A phenylalanine, set in a loop beside a glycine, is the most distinctive residue of this site on a LytR C-terminal domain-containing protein from Rhodococcus. The rest of the site is largely loop as well, and the binder, an 87-residue minibinder, meets it with its second and third helices. All structures and outcomes described here are computational predictions, and binding has not been measured for any design.

Target sequence: STSSLTGLAPASAAPVRVFNNSEVAGLAAQTASLLEDDGFTISETGNYSDGLIATTSVFYGTGRGEQETAEAVAAALGVTAQPRFAGIADSSPGVIVIVTSQ

Starting binder sequence: SEEELRARYEALEELLERMLERVEEAGEGMEHSEFHLRQGLEIIRRARKNPAGMSRRYFRRLIRSILREVRGITPEEARELLERFLQ

Folding the sequences together gives this model.
Amino acid sequence: STSSLTGLAPASAAPVRVFNNSEVAGLAAQTASLLEDDGFTISETGNYSDGLIATTSVFYGTGRGEQETAEAVAAALGVTAQPRFAGIADSSPGVIVIVTSQ
Amino acid sequence: SEEELRARYEALEELLERMLERVEEAGEGMEHSEFHLRQGLEIIRRARKNPAGMSRRYFRRLIRSILREVRGITPEEARELLERFLQ
């Protein structure tokens, strides 16, 4: 696509955490590997078990660089970034990626 | 059959829409519930367009997700989710 060249991480990128919300084993790790190839720092991978997410989603908090990083991650994944809401994840800083097989 | 699946998904969509309307009217403090209802609605709306794309197992996971994550579900709604849809 015409946006594939914009997937590189910003110079001061926030760390990225990737969680699997699918039945596909290893999807978070695979996604994390792809993001690392684009220059993002992956600080955690794991599973998201607090409900079903319709579409792979990227969330940012208020920390420095989080929104810019989330938007770059979302572009790399072909999705959009959005602010965290009160019920998503803990208070740990960083960009949260929840991946689905949908 | 696909016809039966579409009717079932439509019934669930209508239930989730009613729940979402109530959650939206309640306002503050319901952001988590609103999020999960919107996720469920997106999932079921896609399934209505392509019923073969959702497995029975995934459908049951959707129902359990709603029951677990959405606050303020009435006893009647919970009964419908458990008895009509989780079967």

That phenylalanine is target Phe85. In the starting model, binder helix 2 lies against it and against target Ile53, Ala54, Thr55, Phe59 and Gly87, while helix 3 meets target Glu23 and the loop from Ser49 to Leu52. Each variant makes one replacement in the binder and is compared with the running best, initially the starting design.

E69Y leaves predicted binding about unchanged. Binder Glu69, on helix 3, rests against target Asp50, bringing like charges together. Tyrosine removes that pairing, touches target Asp50 and Gly51, and hydrogen-bonds to the Ser49 backbone. However, binder His32 and Ser65 lose their hydrogen bonds to the target backbone, which may cancel the benefit. The starting design remains the running best.

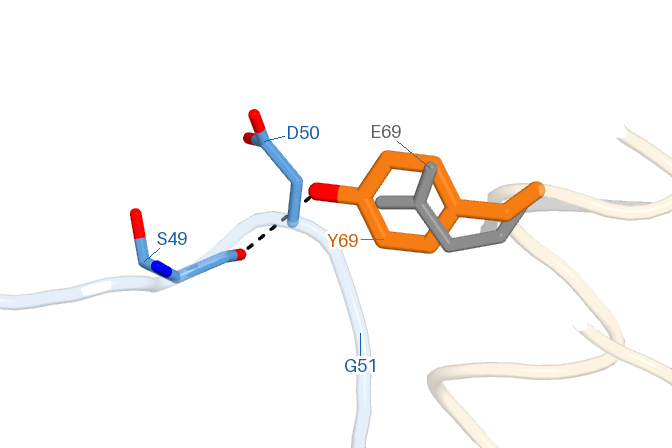
E69Y near target Ser49, Asp50 and Gly51, with the old side chain in gray, the new one in orange and target residues in blue. Only one of the repeated predictions is pictured each time, with dashes for its possible hydrogen bonds; the text goes by what most predictions agree on, which may be fewer bonds.

With L62D, computed binding goes down sharply. Binder Leu62, on helix 3, makes a hydrophobic contact with target Leu52, and the aspartate variant yields no reliable model of the complex. A short, charged side chain is probably a poor partner for leucine and may also weaken the helix. Leu62 is retained.

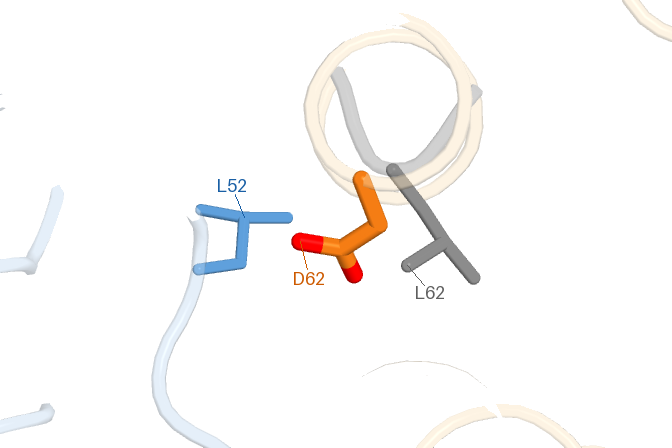
L62D beside target Leu52, with the variant overlaid on the earlier design's pose.

Q39V scores far below the running best. From helix 2, binder Gln39 hydrogen-bonds to the backbone of target Ala54. The valine side chain cannot form such a bond, and the model no longer places the binder with confidence. Loss of this polar anchor is a plausible cause, and the glutamine stays.

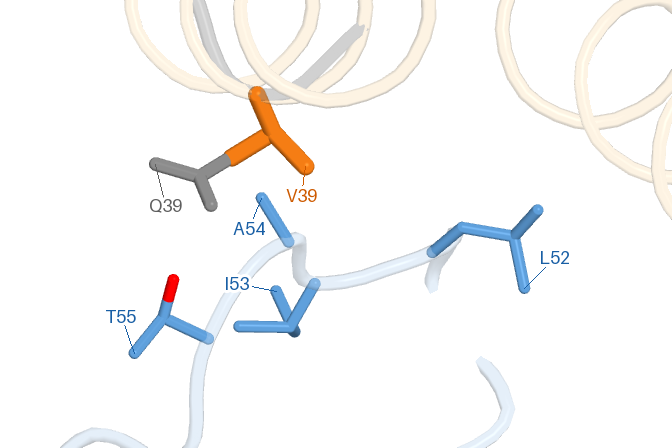
Q39V overlaid on the earlier design's pose, with target Leu52, Ile53, Ala54 and Thr55.

For E69Q, predicted binding is improved. Glutamine keeps the shape of binder Glu69 and its contact with target Asp50, but drops the negative charge and adds a hydrogen bond to the Asp50 backbone. Since tyrosine also removes the charge without a net gain, the advantage seems to lie in doing so while preserving the surrounding contacts. This variant becomes the running best.

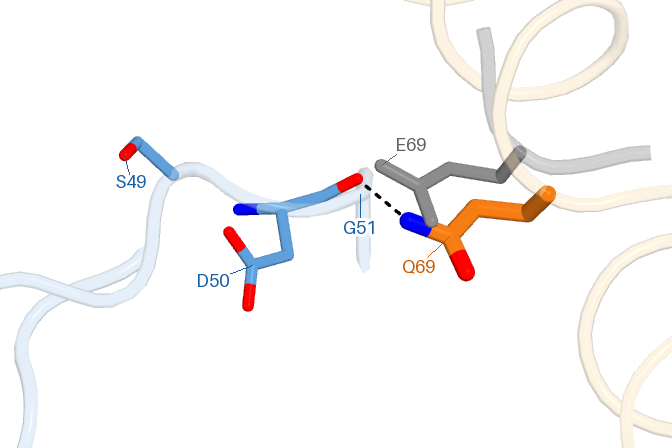
E69Q alongside target Ser49, Asp50 and Gly51.

R57E makes no appreciable difference to computed binding. Binder Arg57, on helix 3, forms a salt bridge with target Glu23 in the starting model, but has no persistent target contact in the running best. Glutamate has none either, which may explain why reversing the charge is tolerated. The arginine is kept.

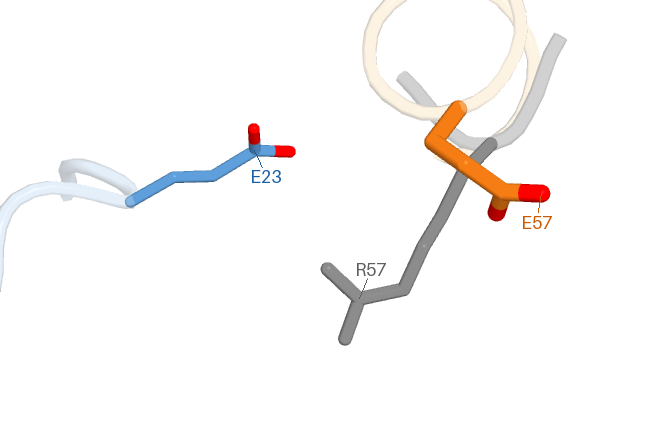
R57E shown with target Glu23.

I43F is inferior by the score. Binder Ile43, on helix 2, sits against target Leu52 and Ala54. Phenylalanine keeps these partners and also reaches Ile53, but the hydrogen bond from neighboring binder Glu42 to target Thr55 disappears. The ring may be too bulky to fit without shifting the helix, and it is not adopted.

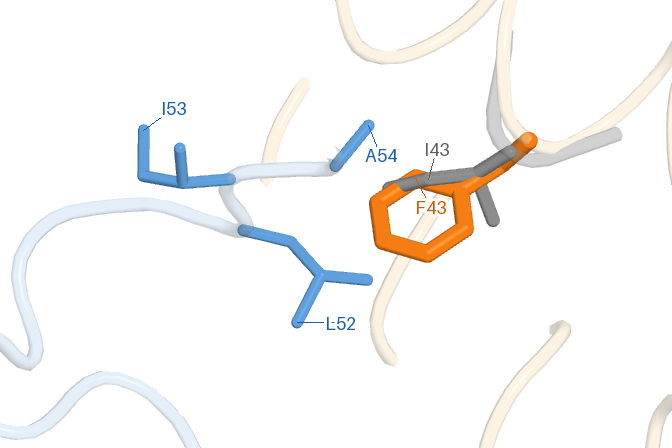
I43F against target Leu52, Ile53 and Ala54.

Computed binding goes up with H36F. Binder His36, on helix 2, only grazes target Tyr48, Gly51 and Ile53, whereas phenylalanine settles against Tyr48, Gly51 and Phe85. Binder Arg61 also gains a hydrogen bond to the backbone of target Asn21. A larger, nonpolar ring appears to suit this aromatic patch better than the polar imidazole. The running best is now H36F/E69Q.

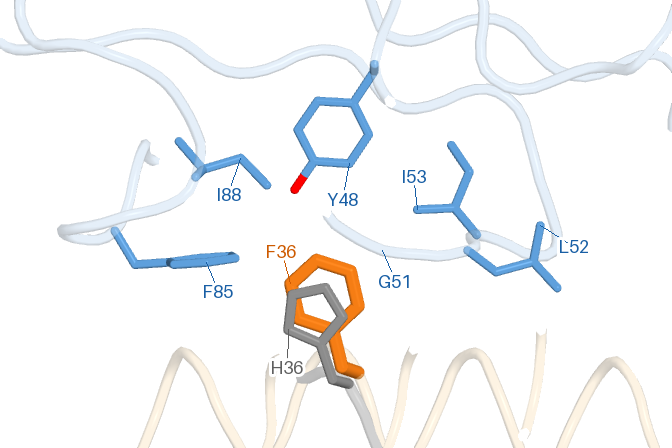
H36F among target Tyr48, Gly51, Leu52, Ile53, Phe85 and Ile88.

Under F35K, predicted binding is greatly reduced. Binder Phe35, on helix 2, nestles among target Ile53, Phe59 and Phe85, and with lysine no credible bound arrangement emerges. A flexible chain with a charged tip is presumably ill suited to this hydrophobic pocket. The variant is set aside.

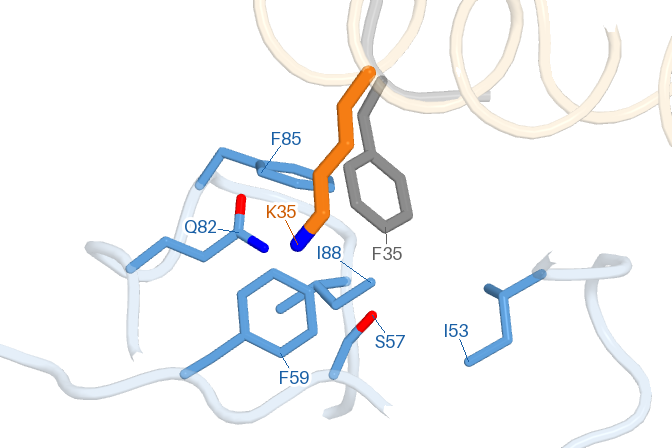
F35K overlaid on the earlier design's pose, with target Ile53, Ser57, Phe59, Gln82, Phe85 and Ile88.

F35Y scores level with the running best. Tyrosine contacts target Ile53, Phe59 and Phe85 just as binder Phe35 does. The shared ring apparently does the work, and the hydroxyl is accommodated without evident benefit. Phe35 stays in place.

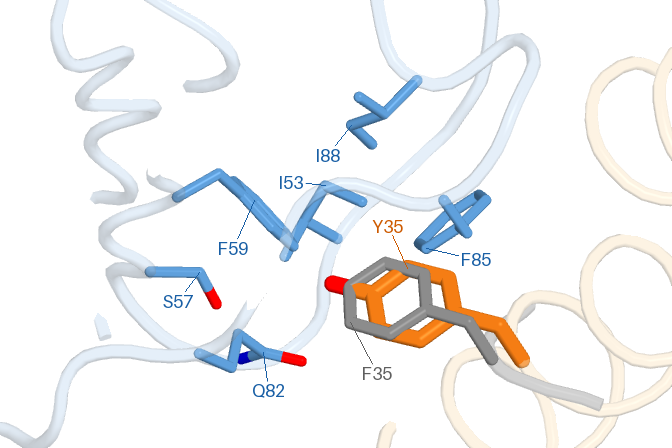
F35Y among target Ile53, Ser57, Phe59, Gln82, Phe85 and Ile88.

F35L is markedly inferior by the score. Leucine retains the contact with target Phe85 but no longer reaches Ile53 or Phe59. Elsewhere, binder His32 comes away from target Gly87, and binder Arg61 loses its salt bridge with target Glu23. Hydrophobicity alone therefore seems insufficient, with the pocket needing the reach and flat face of a ring. The running best stands.

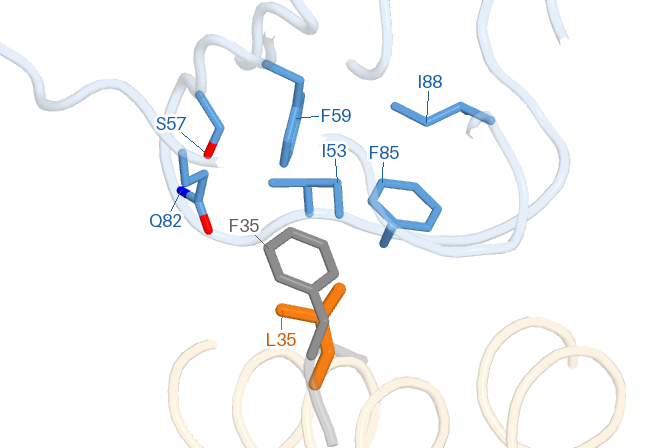
F35L shown with target Ile53, Ser57, Phe59, Gln82, Phe85 and Ile88.

With R46K, predicted binding is essentially unchanged. Binder Arg46, on helix 2, lies against target Ala54 and hydrogen-bonds to Thr55 and to the backbones of Ala54 and Gln102. Lysine merely brushes Gln102. The contacts do not explain why so much can be lost at so little cost, although the positive charge is conserved. Arg46 is carried forward.

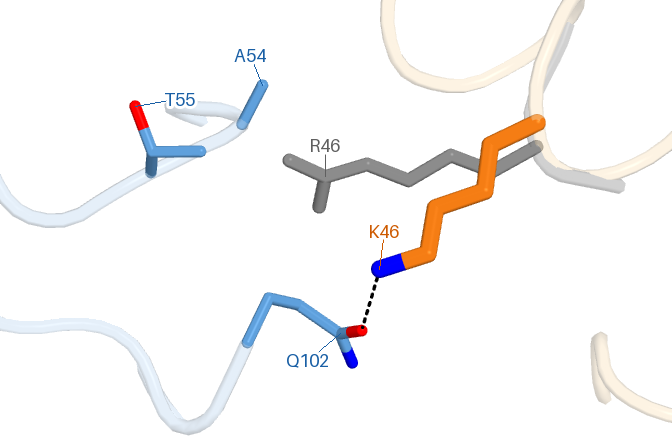
R46K near target Ala54, Thr55 and Gln102.

S65F sends computed binding steeply down. Binder Ser65, on helix 3, fits against target Gly51 and Leu52 and hydrogen-bonds to the Leu52 backbone. Phenylalanine spreads across Asp50, Gly51 and Leu52 but cannot make that bond. Although binder Leu62 regains contact with target Leu52, His32 parts from target Phe85 and Arg61 from the Asn21 backbone. The loop probably runs too close for a large ring, and serine is retained.

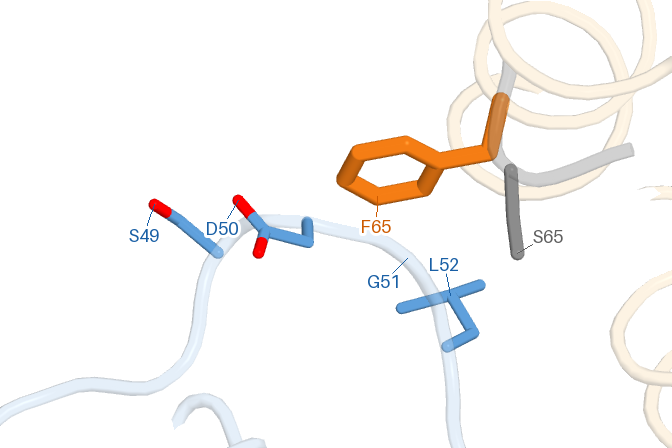
S65F against target Ser49, Asp50, Gly51 and Leu52.

Q39M falls far below the running best in score. Binder Gln39 touches target Ile53 as well as bonding to the Ala54 backbone, and methionine contacts both residues without the bond. Binder His32 also trades its contact with target Phe85 for a hydrogen bond to the Gly87 backbone. Methionine is similar in length to glutamine, so this result and that for valine together point to the amide as the important feature. Gln39 remains.

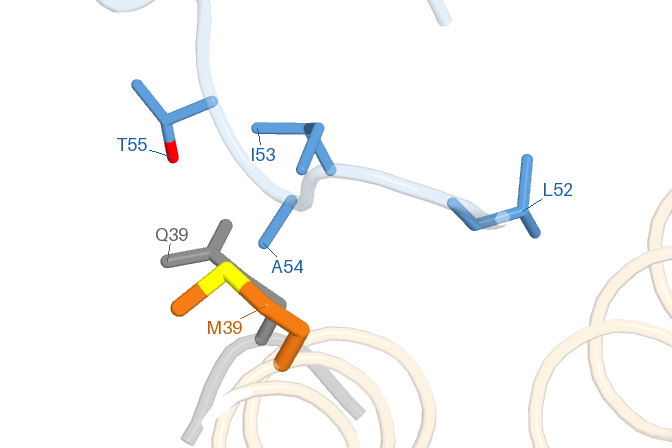
Q39M beside target Leu52, Ile53, Ala54 and Thr55.

For E31M, computed binding stays about the same. Binder Glu31, on helix 2, just skims target Phe85, and methionine finds no lasting partner. Binder His32 rearranges around target Ala86 and Gly87, and Arg46 eases away from target Ala54, with no net effect. The position appears peripheral, and the replacement is not kept.

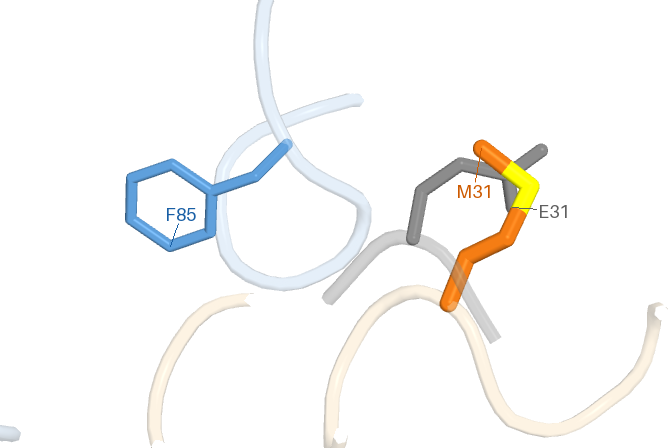
E31M shown with target Phe85.

Predicted binding is severely reduced by F35A. Alanine removes the ring that binder Phe35 places among target Ile53, Phe59 and Phe85, and the position of the binder becomes uncertain. A methyl group presumably leaves the pocket empty, so the running best is unchanged.

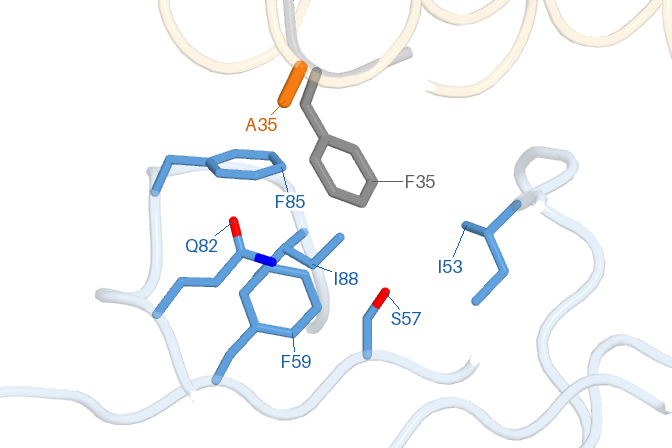
F35A overlaid on the earlier design's pose, with target Ile53, Ser57, Phe59, Gln82, Phe85 and Ile88.

F35V scores far below the running best. Where binder Phe35 spans target Ile53, Phe59 and Phe85, valine gives no dependable model of the complex. It is nonpolar but shorter even than leucine, consistent with a need for an aromatic ring here. Phenylalanine is again retained.

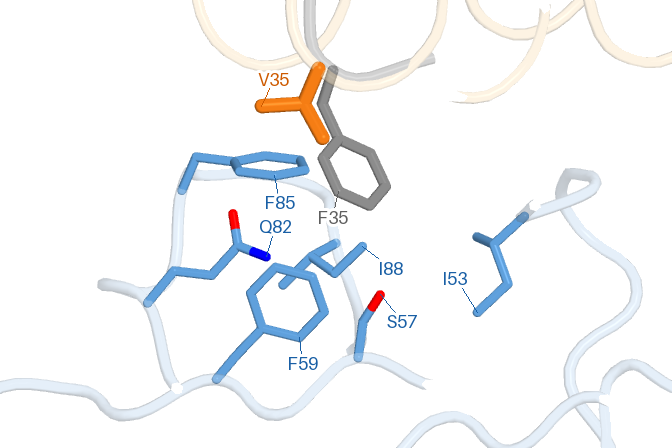
F35V overlaid on the earlier design's pose, with target Ile53, Ser57, Phe59, Gln82, Phe85 and Ile88.

H32N is superior by the score. Binder His32, on helix 2, leans on target Phe85 and Gly87 and hydrogen-bonds to the Ala86 backbone, whereas asparagine simply bonds to the Gly87 backbone. Binder Arg57 and Tyr58 gain contacts with target Glu23 and Gln102, respectively. Meanwhile, Arg46 loses its packing against target Ala54 and its bond to Thr55, and Arg61 its salt bridge with Glu23. The compact amide may fit the loop more comfortably, but these mixed changes do not establish a cause. The replacement is carried forward.

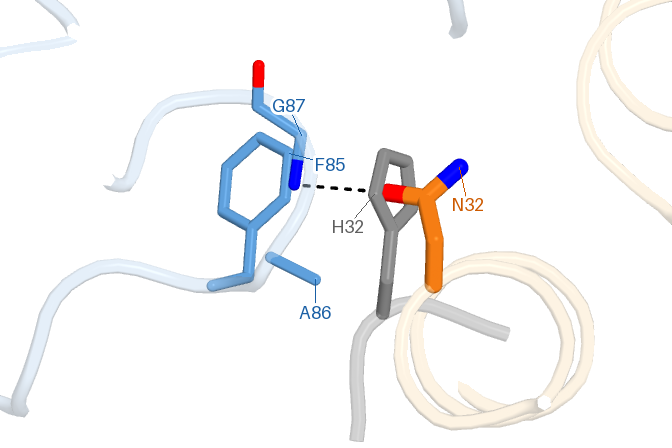
H32N next to target Phe85, Ala86 and Gly87.

The best design overall is H32N/H36F/E69Q. Its predicted binding is greatly improved over that of the starting design, and its interface is modelled with confidence.

Final binder sequence: SEEELRARYEALEELLERMLERVEEAGEGMENSEFFLRQGLEIIRRARKNPAGMSRRYFRRLIRSILRQVRGITPEEARELLERFLQ

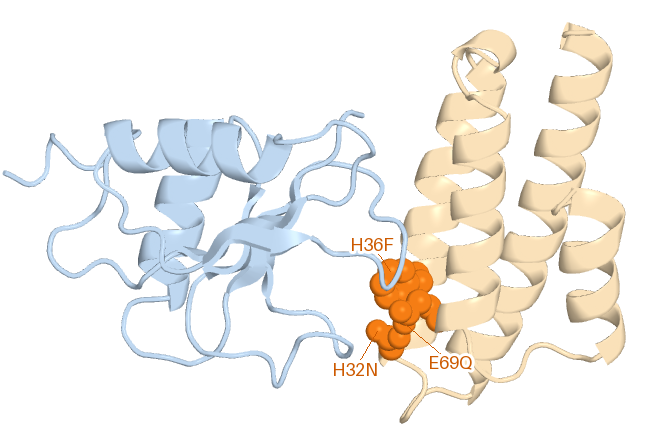
The final complex, with the target in pale blue, the binder in pale orange and side chains that differ from the start as orange spheres.

For this target, the predictions favor a pair of aromatic side chains on helix 2. Binder position 35 needs phenylalanine or tyrosine to span target Ile53, Phe59 and Phe85, and phenylalanine at 36 extends the nonpolar contact over Gly51, Ile53 and Phe85. Beside target Leu52, aliphatic residues are preferred to the alternatives tried: isoleucine at binder position 43, and leucine at 62, although the latter's contact is not seen in every model.

Around this core, the predictions favor neutral polar side chains that hydrogen-bond to the backbone of the target's loops: binder Asn32 to Gly87, Gln39 to Ala54, Ser65 to Leu52 and Gln69 to Asp50. Binder positions 31, 46 and 57 each tolerate the one replacement examined. The features to avoid are a nonaromatic residue at 35, a nonpolar substitute for the amide at 39, a bulky ring at 43 or 65, and a negative charge at 62 or at 69, where it faces target Asp50.